Designing a minibinder against RimM

The target is ribosome maturation factor RimM from Acidobacteriota.

Target sequence: MTPGGPEDWVVVGRVVRPHGLGGEVSVEVLTDFPSRFDAGHDLFRVAPGGDLGKLTVESSRPHGERLLVRFAGVASSSEAEGLRGAELLVAPGDEPERPPGYFFHWELRGFAVVDTAGLPLGTAGDIVEAGGLPLLVVETPAGERDVPFRAPIFVSADAEERRVVLDPPEGLLD

Starting binder: SSKYGGYVFSLKDQLLNSDFAIEPNKSISYFEIVLEKIEKLLKSGYLTLKEFRILEEKRKELEKAIEKKKAEQ

The predicted pose of the binder on its target:
Amino acid sequence: MTPGGPEDWVVVGRVVRPHGLGGEVSVEVLTDFPSRFDAGHDLFRVAPGGDLGKLTVESSRPHGERLLVRFAGVASSSEAEGLRGAELLVAPGDEPERPPGYFFHWELRGFAVVDTAGLPLGTAGDIVEAGGLPLLVVETPAGERDVPFRAPIFVSADAEERRVVLDPPEGLLD
Amino acid sequence: SSKYGGYVFSLKDQLLNSDFAIEPNKSISYFEIVLEKIEKLLKSGYLTLKEFRILEEKRKELEKAIEKKKAEQ
């Protein structure tokens, strides 16, 4: 069964403009999984009637920061112009199990905690809950502090850098 | 075990579900870090078209806020 309307489909790219006269388009890649642009894969876009139109990849090749993609049935710059600006979609449910930006509560243990200027605030411990509010335990030189683990105080976490960025109000960590 | 079992928190959900507004007292560094996270999400291949369009609008708002703050310095 297909999911609901087109707005529930997942964006993986965008057609920027035609390239050349033979029907290729320059595509901004909007996925960590560029194999979605390999020959034979089906992509989709919202057609002028609001329905999904299928775009089968015939070929793709790198071109700077983008891909040059040829879609089946798109053989001229005039046909390629009809794709300008189209978001390129795939059906939902094809994503890996763990989306980016999701963390298990234990994964943050030991991360450096810094403010938005990069100044050290402490070391991350576990996430705990108080009345439905998630709190990050931060080990500071002055002791443990529980910091709301929500925007705008929580700014980012980065597993590769092992770092949490917070923007706490003055005095929260004193 | 914790009620936060497998997945604990998602920055995507916070950015999508908050009445996120450009708070004028936040630093340029704050806005730049949030912008970087939005740009990573936009390039992730995990966003529905609806979510993608919401985050694109927030990106535009942040870019304007950064330019305004730099002009005020």

All structures and binding effects described here are predicted by computation, not measured in a laboratory.

1. What does p.Tyr30Phe/p.Arg53Tyr do to the starting binder? Its Tyr30 rests against target Thr116, Pro152, Val155 and Asp167, and its Arg53 forms a salt bridge with target Glu87. Prediction: binding is essentially unchanged, and the starting design remains the current lead. Phe30 keeps its neighbours except Pro152, while Tyr53 hydrogen-bonds to Glu87. Retaining a ring at one position and a hydrogen-bond donor at the other probably explains the tolerance.

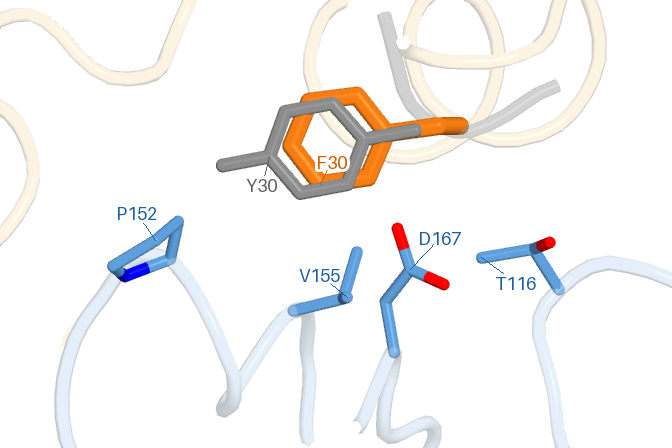
Binder p.Tyr30Phe beside target Thr116, Pro152, Val155 and Asp167, with the old side chain gray, the new one orange and target residues blue. Only one of the repeated predictions is pictured each time, with dashes for its possible hydrogen bonds; the text follows the consensus of the predictions, so the two can differ.

2. How does p.Gly45Ala/p.Glu56Trp fare? Binder Gly45, in a loop, makes a backbone hydrogen bond with target Leu30, and binder Glu56 pairs with target Arg14. Prediction: the candidate is expected to hurt badly and is dropped. No reliable bound arrangement emerges, so new contacts cannot be read. Crowding the loop or losing the salt bridge could be responsible.

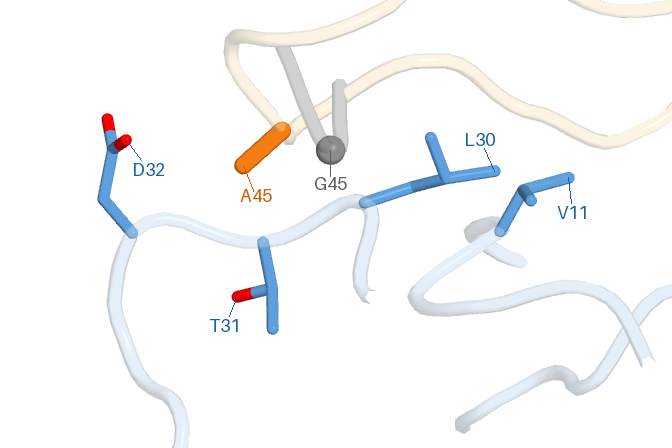
Binder p.Gly45Ala with target Val11, Leu30, Thr31 and Asp32.

3. What about p.Val8Ser/p.Glu23Met? Both are binder loop positions: Val8 touches target Phe103 and Phe104, and Glu23 only grazes target Pro152. Prediction: binding is improved, and this becomes the current lead. Ser8 stays against Phe104, Met23 settles onto Pro152, and binder Phe9 gains target Phe154 while losing Pro134. Methionine plausibly suits proline's nonpolar ring better than glutamate does, though either mutation could supply the gain.

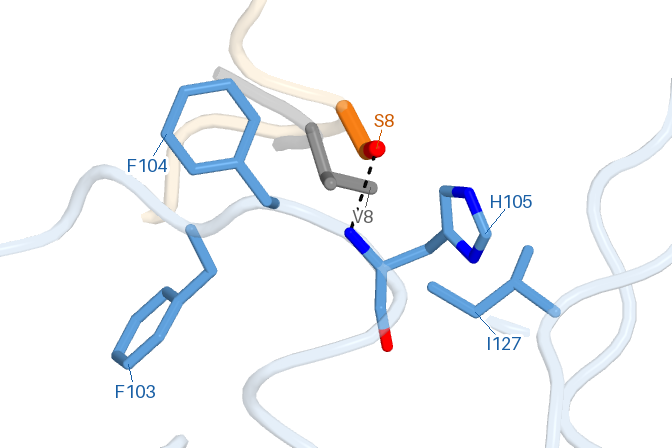
Binder p.Val8Ser with target Phe103, Phe104, His105 and Ile127.

4. What follows from p.Leu15Tyr/p.Tyr46Ile? Leu15, in the binder's first helix, has no stable target partner, while loop residue Tyr46 lies against target Phe33, Glu95, Pro96, Pro99 and Pro100. Prediction: the pair is predicted to boost binding and is carried forward. Tyr15 hydrogen-bonds to the backbone of target Val155, which leucine's side chain cannot do, and Ile46 retains Pro99 and Pro100. The new bond may help, and the prolines apparently do not require an aromatic partner.

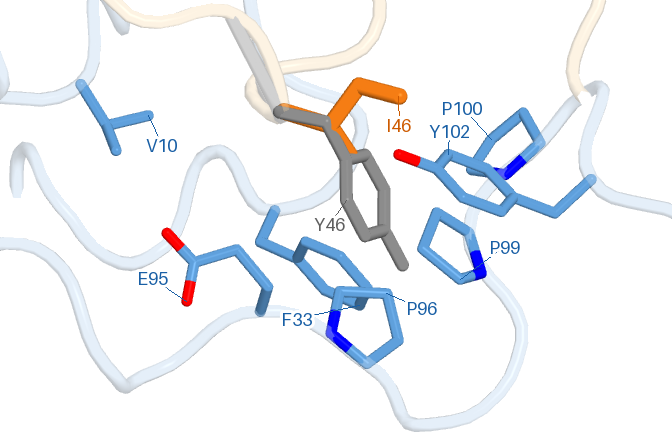
Binder p.Tyr46Ile with target Val10, Phe33, Glu95, Pro96, Pro99, Pro100 and Tyr102.

5. Where does p.Lys3Arg/p.Ile22Ala take the design? In the binder's loops, Lys3 brushes target His105 and Ile22 makes no lasting target contact. Prediction: this candidate is predicted to be advantageous and becomes the current lead. Arg3 forms a salt bridge with target Glu95, and binder Tyr4 gains Glu95, Pro99 and Tyr102. Ala22 stays off the target. Better anchoring of the binder's N-terminus is a likely reason, although the mutations are not tested separately.

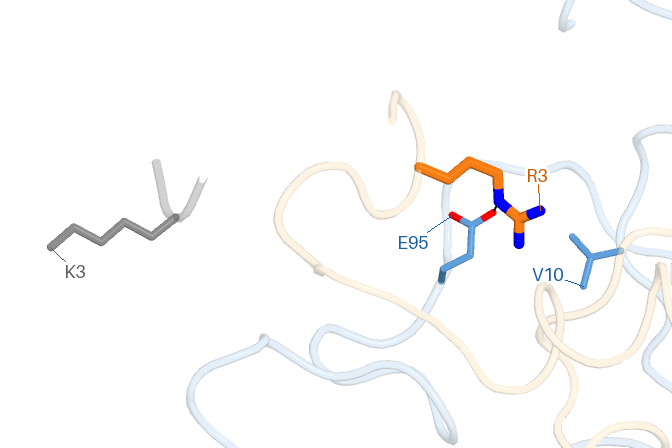
Binder p.Lys3Arg with target Val10 and Glu95, the old binder overlaid on the new pose.

6. What happens with p.Tyr4Lys/p.Lys12Trp? Binder Tyr4 lies against target Glu95, Pro99 and Tyr102, and Lys12, in the first helix, hydrogen-bonds to that same Tyr102. Prediction: binding is sharply reduced, so the current lead stands. Neither replacement holds onto the target, the binder shifts, and its Arg3 salt bridge disappears. Removing both partners of Tyr102 probably loosens the whole N-terminal segment.

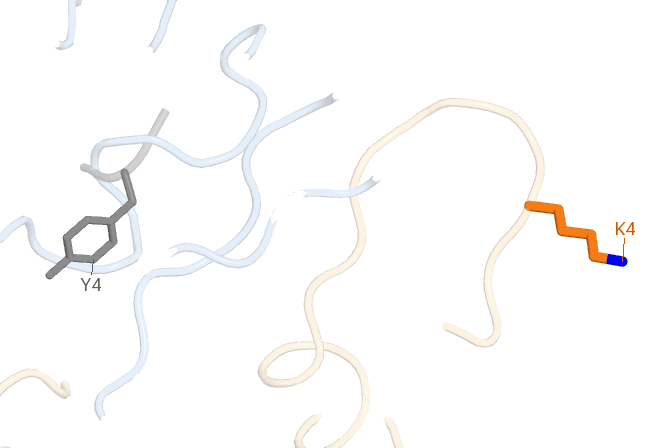
Binder p.Tyr4Lys, the old binder overlaid on the new pose, with no target residue near enough to draw.

7. How does p.Asn25Glu/p.Lys37Ser compare? Binder loop residue Asn25 has no regular target partner, while Lys37, in the second helix, touches target Ser156 and forms a salt bridge with Asp158. Prediction: the pair is predicted to diminish binding and is set aside. Neither new residue engages the target, and binder Lys40 takes over Asp158. Serine is short and uncharged, which may explain the loss, but Glu25 could contribute too.

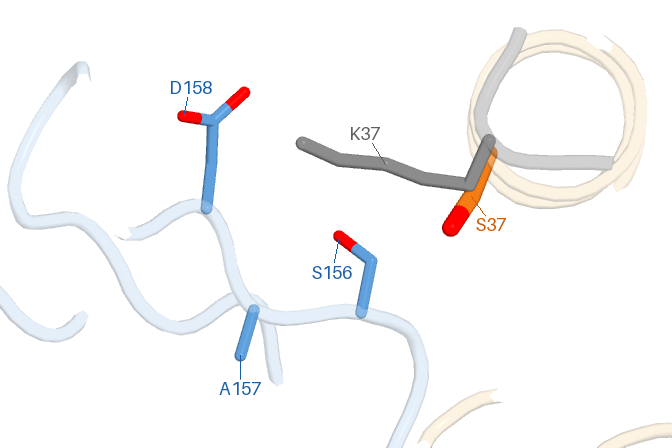
Binder p.Lys37Ser with target Ser156, Ala157 and Asp158.

8. What is the effect of p.Pro24Glu/p.Glu36Lys? Neither Pro24, in a binder loop, nor Glu36, in the second helix, consistently touches the target. Prediction: the candidate is expected to hurt and is not kept. The replacements also stay clear of the target, so contacts do not explain the result. Losing proline may make the loop more flexible.

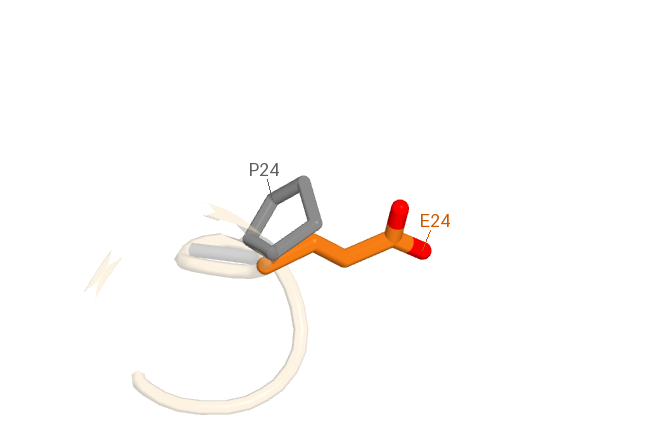
Binder p.Pro24Glu, with no target residue close enough to show.

9. And the combination p.Pro24Glu/p.Lys37Ser? In the current lead, Pro24 lacks a target partner and Lys37 meets target Ser156 and Asp158. Prediction: it is predicted to be highly damaging and is discarded. Neither replacement makes a lasting contact, the binder moves, and its Arg3 and Tyr4 lose target Glu95. Each mutation has also appeared in a milder setback, so their costs may add up.

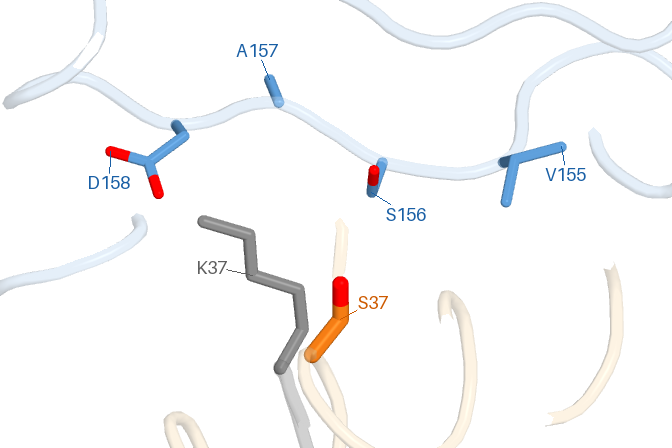
Binder p.Lys37Ser with target Val155, Ser156, Ala157 and Asp158.

10. What does p.Asn25Glu/p.Glu63Ile bring? Binder Asn25 and Glu63, the latter in the third helix, both lack stable target contacts. Prediction: binding is reduced, and the current lead stays. Neither new side chain engages the target. Binder Arg59 moves away from the like-charged target Arg14, which would ordinarily be favorable, so the contacts leave this outcome unexplained.

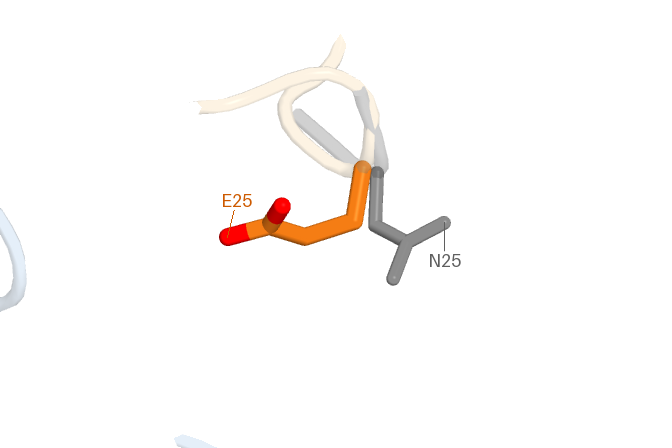
Binder p.Asn25Glu, with no target residue within drawing range.

11. How does the binder respond to p.Gln14Met/p.Ser18Val? Its Gln14, in the first helix, hydrogen-bonds to the backbone of target Phe149 and Ala151 and touches Phe154. Its loop residue Ser18 skims Ala151. Prediction: binding is greatly reduced, and neither mutation is kept. Met14 lies against target Phe149, Arg150 and Phe154 without the hydrogen bonds, while Val18 still only skims Ala151. The exposed target backbone probably needs a polar partner such as glutamine's amide.

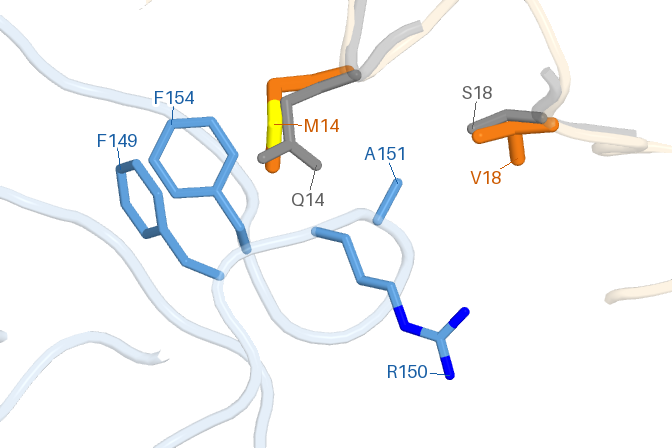
Binder p.Gln14Met/p.Ser18Val with target Phe149, Arg150, Ala151 and Phe154.

12. What comes of p.Ser8Tyr/p.Phe9Ile? Both binder residues make backbone hydrogen bonds with target Phe103. Ser8 also touches Phe104 and bonds to the His105 backbone, while Phe9 nestles among Phe103, Leu108, Ile127, Phe149 and Phe154. Prediction: the pair is predicted to be damaging and is dropped. Tyr8 keeps only glancing contacts, and Ile9 retains its backbone bond but loses Leu108 and Phe154. Tyrosine may be too bulky at position 8, and isoleucine too small at position 9.

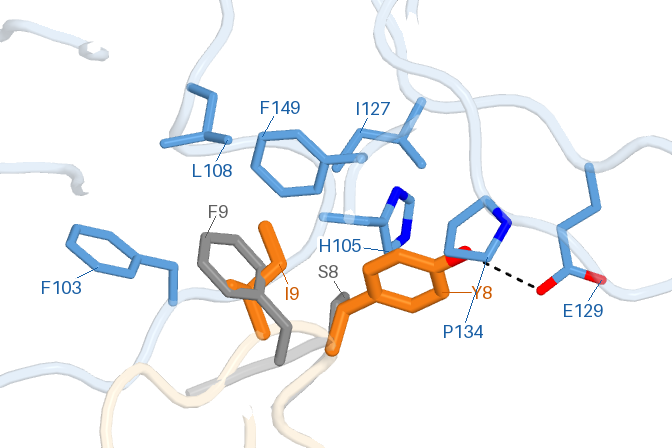
Binder p.Ser8Tyr/p.Phe9Ile with target Phe103, His105, Leu108, Ile127, Glu129, Pro134 and Phe149.

13. What about p.Gly45Pro/p.Glu56Asp? Binder Gly45 bonds to the backbone of target Leu30, and Glu56, in the third helix, pairs with target Arg14 while sitting near the like-charged Glu87. Prediction: the candidate is expected to hurt severely and is not adopted. Both positions lose their target contacts, and binder Arg3 and Tyr4 release Glu95. Proline restricts the backbone and lacks an amide hydrogen, while aspartate may be too short to reach Arg14.

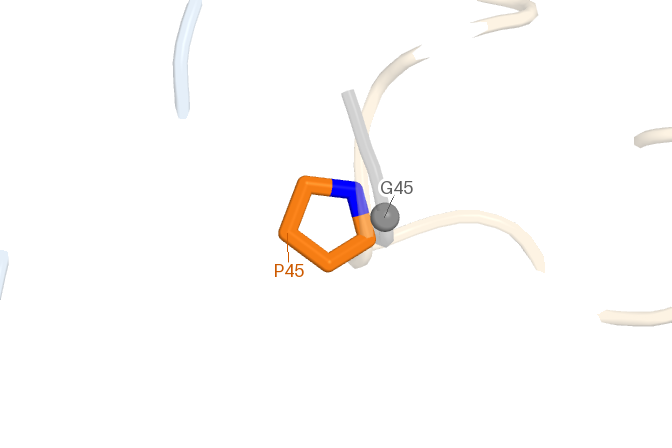
Binder p.Gly45Pro, the old binder overlaid on the new pose, with no target residue near enough to draw.

14. How does p.Phe9Asp/p.Lys26Arg fare? Binder Phe9 occupies the hydrophobic patch around target Phe103 and Phe149. Binder loop residue Lys26 bonds to the backbone of target Pro152 and forms a salt bridge with Asp167. Prediction: these mutations are predicted to diminish binding, leaving the current lead in place. The binder repositions, and neither replacement keeps a target contact. A carboxylate is probably ill suited to that oily patch, though Arg26 may share the cost.

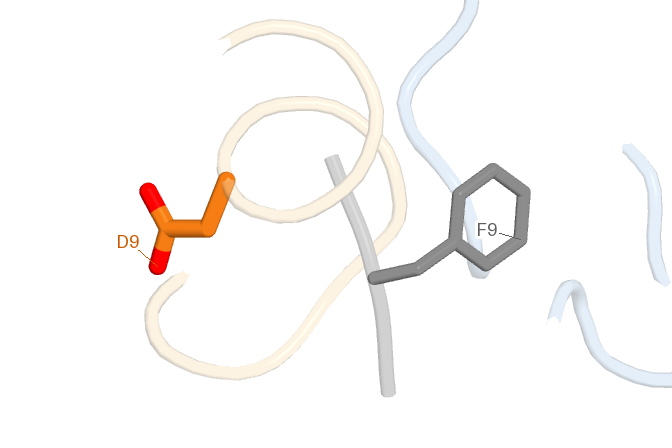
Binder p.Phe9Asp, the old binder overlaid on the new pose, with no target residue close enough to show.

15. What results from p.Gly45Ala/p.Ile46Val? Binder Gly45 has its backbone bond to target Leu30, and Ile46 rests on target Pro96, Pro99, Pro100 and Tyr102. Prediction: binding is strongly reduced, and the candidate is set aside. Ala45 loses the bond and merely brushes Leu30 and Pro100, while Val46 meets Val10, Glu95, Pro96 and Pro99. Even a methyl group at position 45 may disturb the loop, although valine's effect is not isolated.

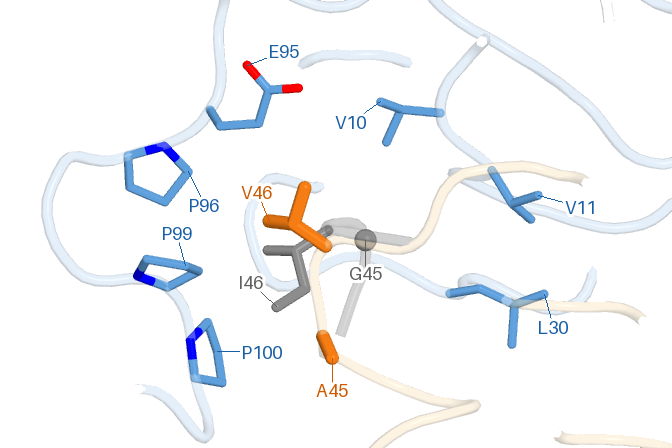
Binder p.Gly45Ala/p.Ile46Val with target Val10, Val11, Leu30, Glu95, Pro96, Pro99 and Pro100.

16. What does p.Tyr4Phe/p.Gly45Asp do? Binder Tyr4 touches target Glu95, Pro99 and Tyr102, and Gly45 bonds to the target Leu30 backbone. Prediction: the pair is predicted to be very damaging and is not kept. Phe4 moves to target Glu129. Asp45 touches target Phe33, hydrogen-bonds to Thr31 and forms a salt bridge with Arg36, but the Leu30 bond is gone, as is the salt bridge from binder Arg3. The new contacts apparently cannot make up for those lost.

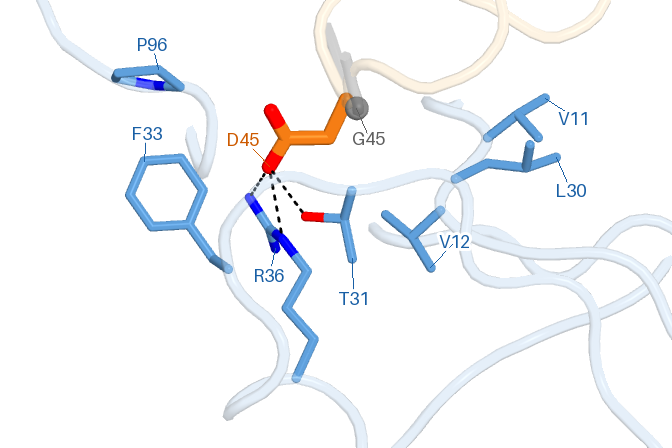
Binder p.Gly45Asp with target Val11, Val12, Leu30, Thr31, Phe33, Arg36 and Pro96.

The best design is candidate 5, carrying p.Lys3Arg/p.Val8Ser/p.Leu15Tyr/p.Ile22Ala/p.Glu23Met/p.Tyr46Ile. Its predicted binding is greatly improved over the start, and its interface is modelled with confidence.

Final binder: SSRYGGYSFSLKDQYLNSDFAAMPNKSISYFEIVLEKIEKLLKSGILTLKEFRILEEKRKELEKAIEKKKAEQ

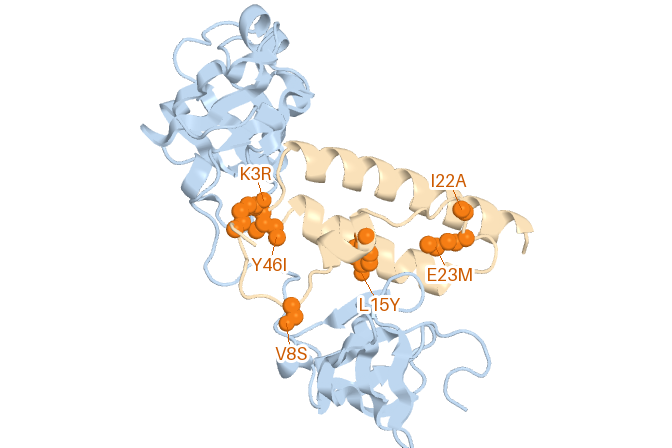
The final complex, with the target pale blue, the binder pale orange and side chains that differ from the start as orange spheres.

What does RimM want from a binder? The predictions favor an N-terminal segment that follows target residues 95 to 105, with Arg3 for Glu95, Tyr4 for Pro99 and Tyr102, and a small residue at binder position 8. They favor a large aromatic at binder position 9 and nonpolar Leu11 beside target Phe103 and Phe154. Binder Gln14 and Tyr15 supply hydrogen bonds to the target backbone. Nearby, binder Met23 covers target Pro152, a ring at position 30 meets Thr116 and Val155, and Lys26 and Lys37 pair with Asp167 and Asp158.

Further along the binder, the predictions favor Gly45 and nonpolar Ile46, within a stretch where Lys43, Gly45, Leu47, Leu49 and Lys50 bond backbone to backbone with the target. Binder Phe52 covers target Val11 and Leu30, a hydrogen-bond donor at position 53 meets Glu87, and Glu56 reaches Arg14. Because mutations come in pairs, individual effects remain inferences. The predictions weigh against replacing binder Gly45 or Tyr4, shrinking or charging Phe9, removing the amide of Gln14, shortening Lys37 or Glu56, and placing glutamate at position 24 or 25.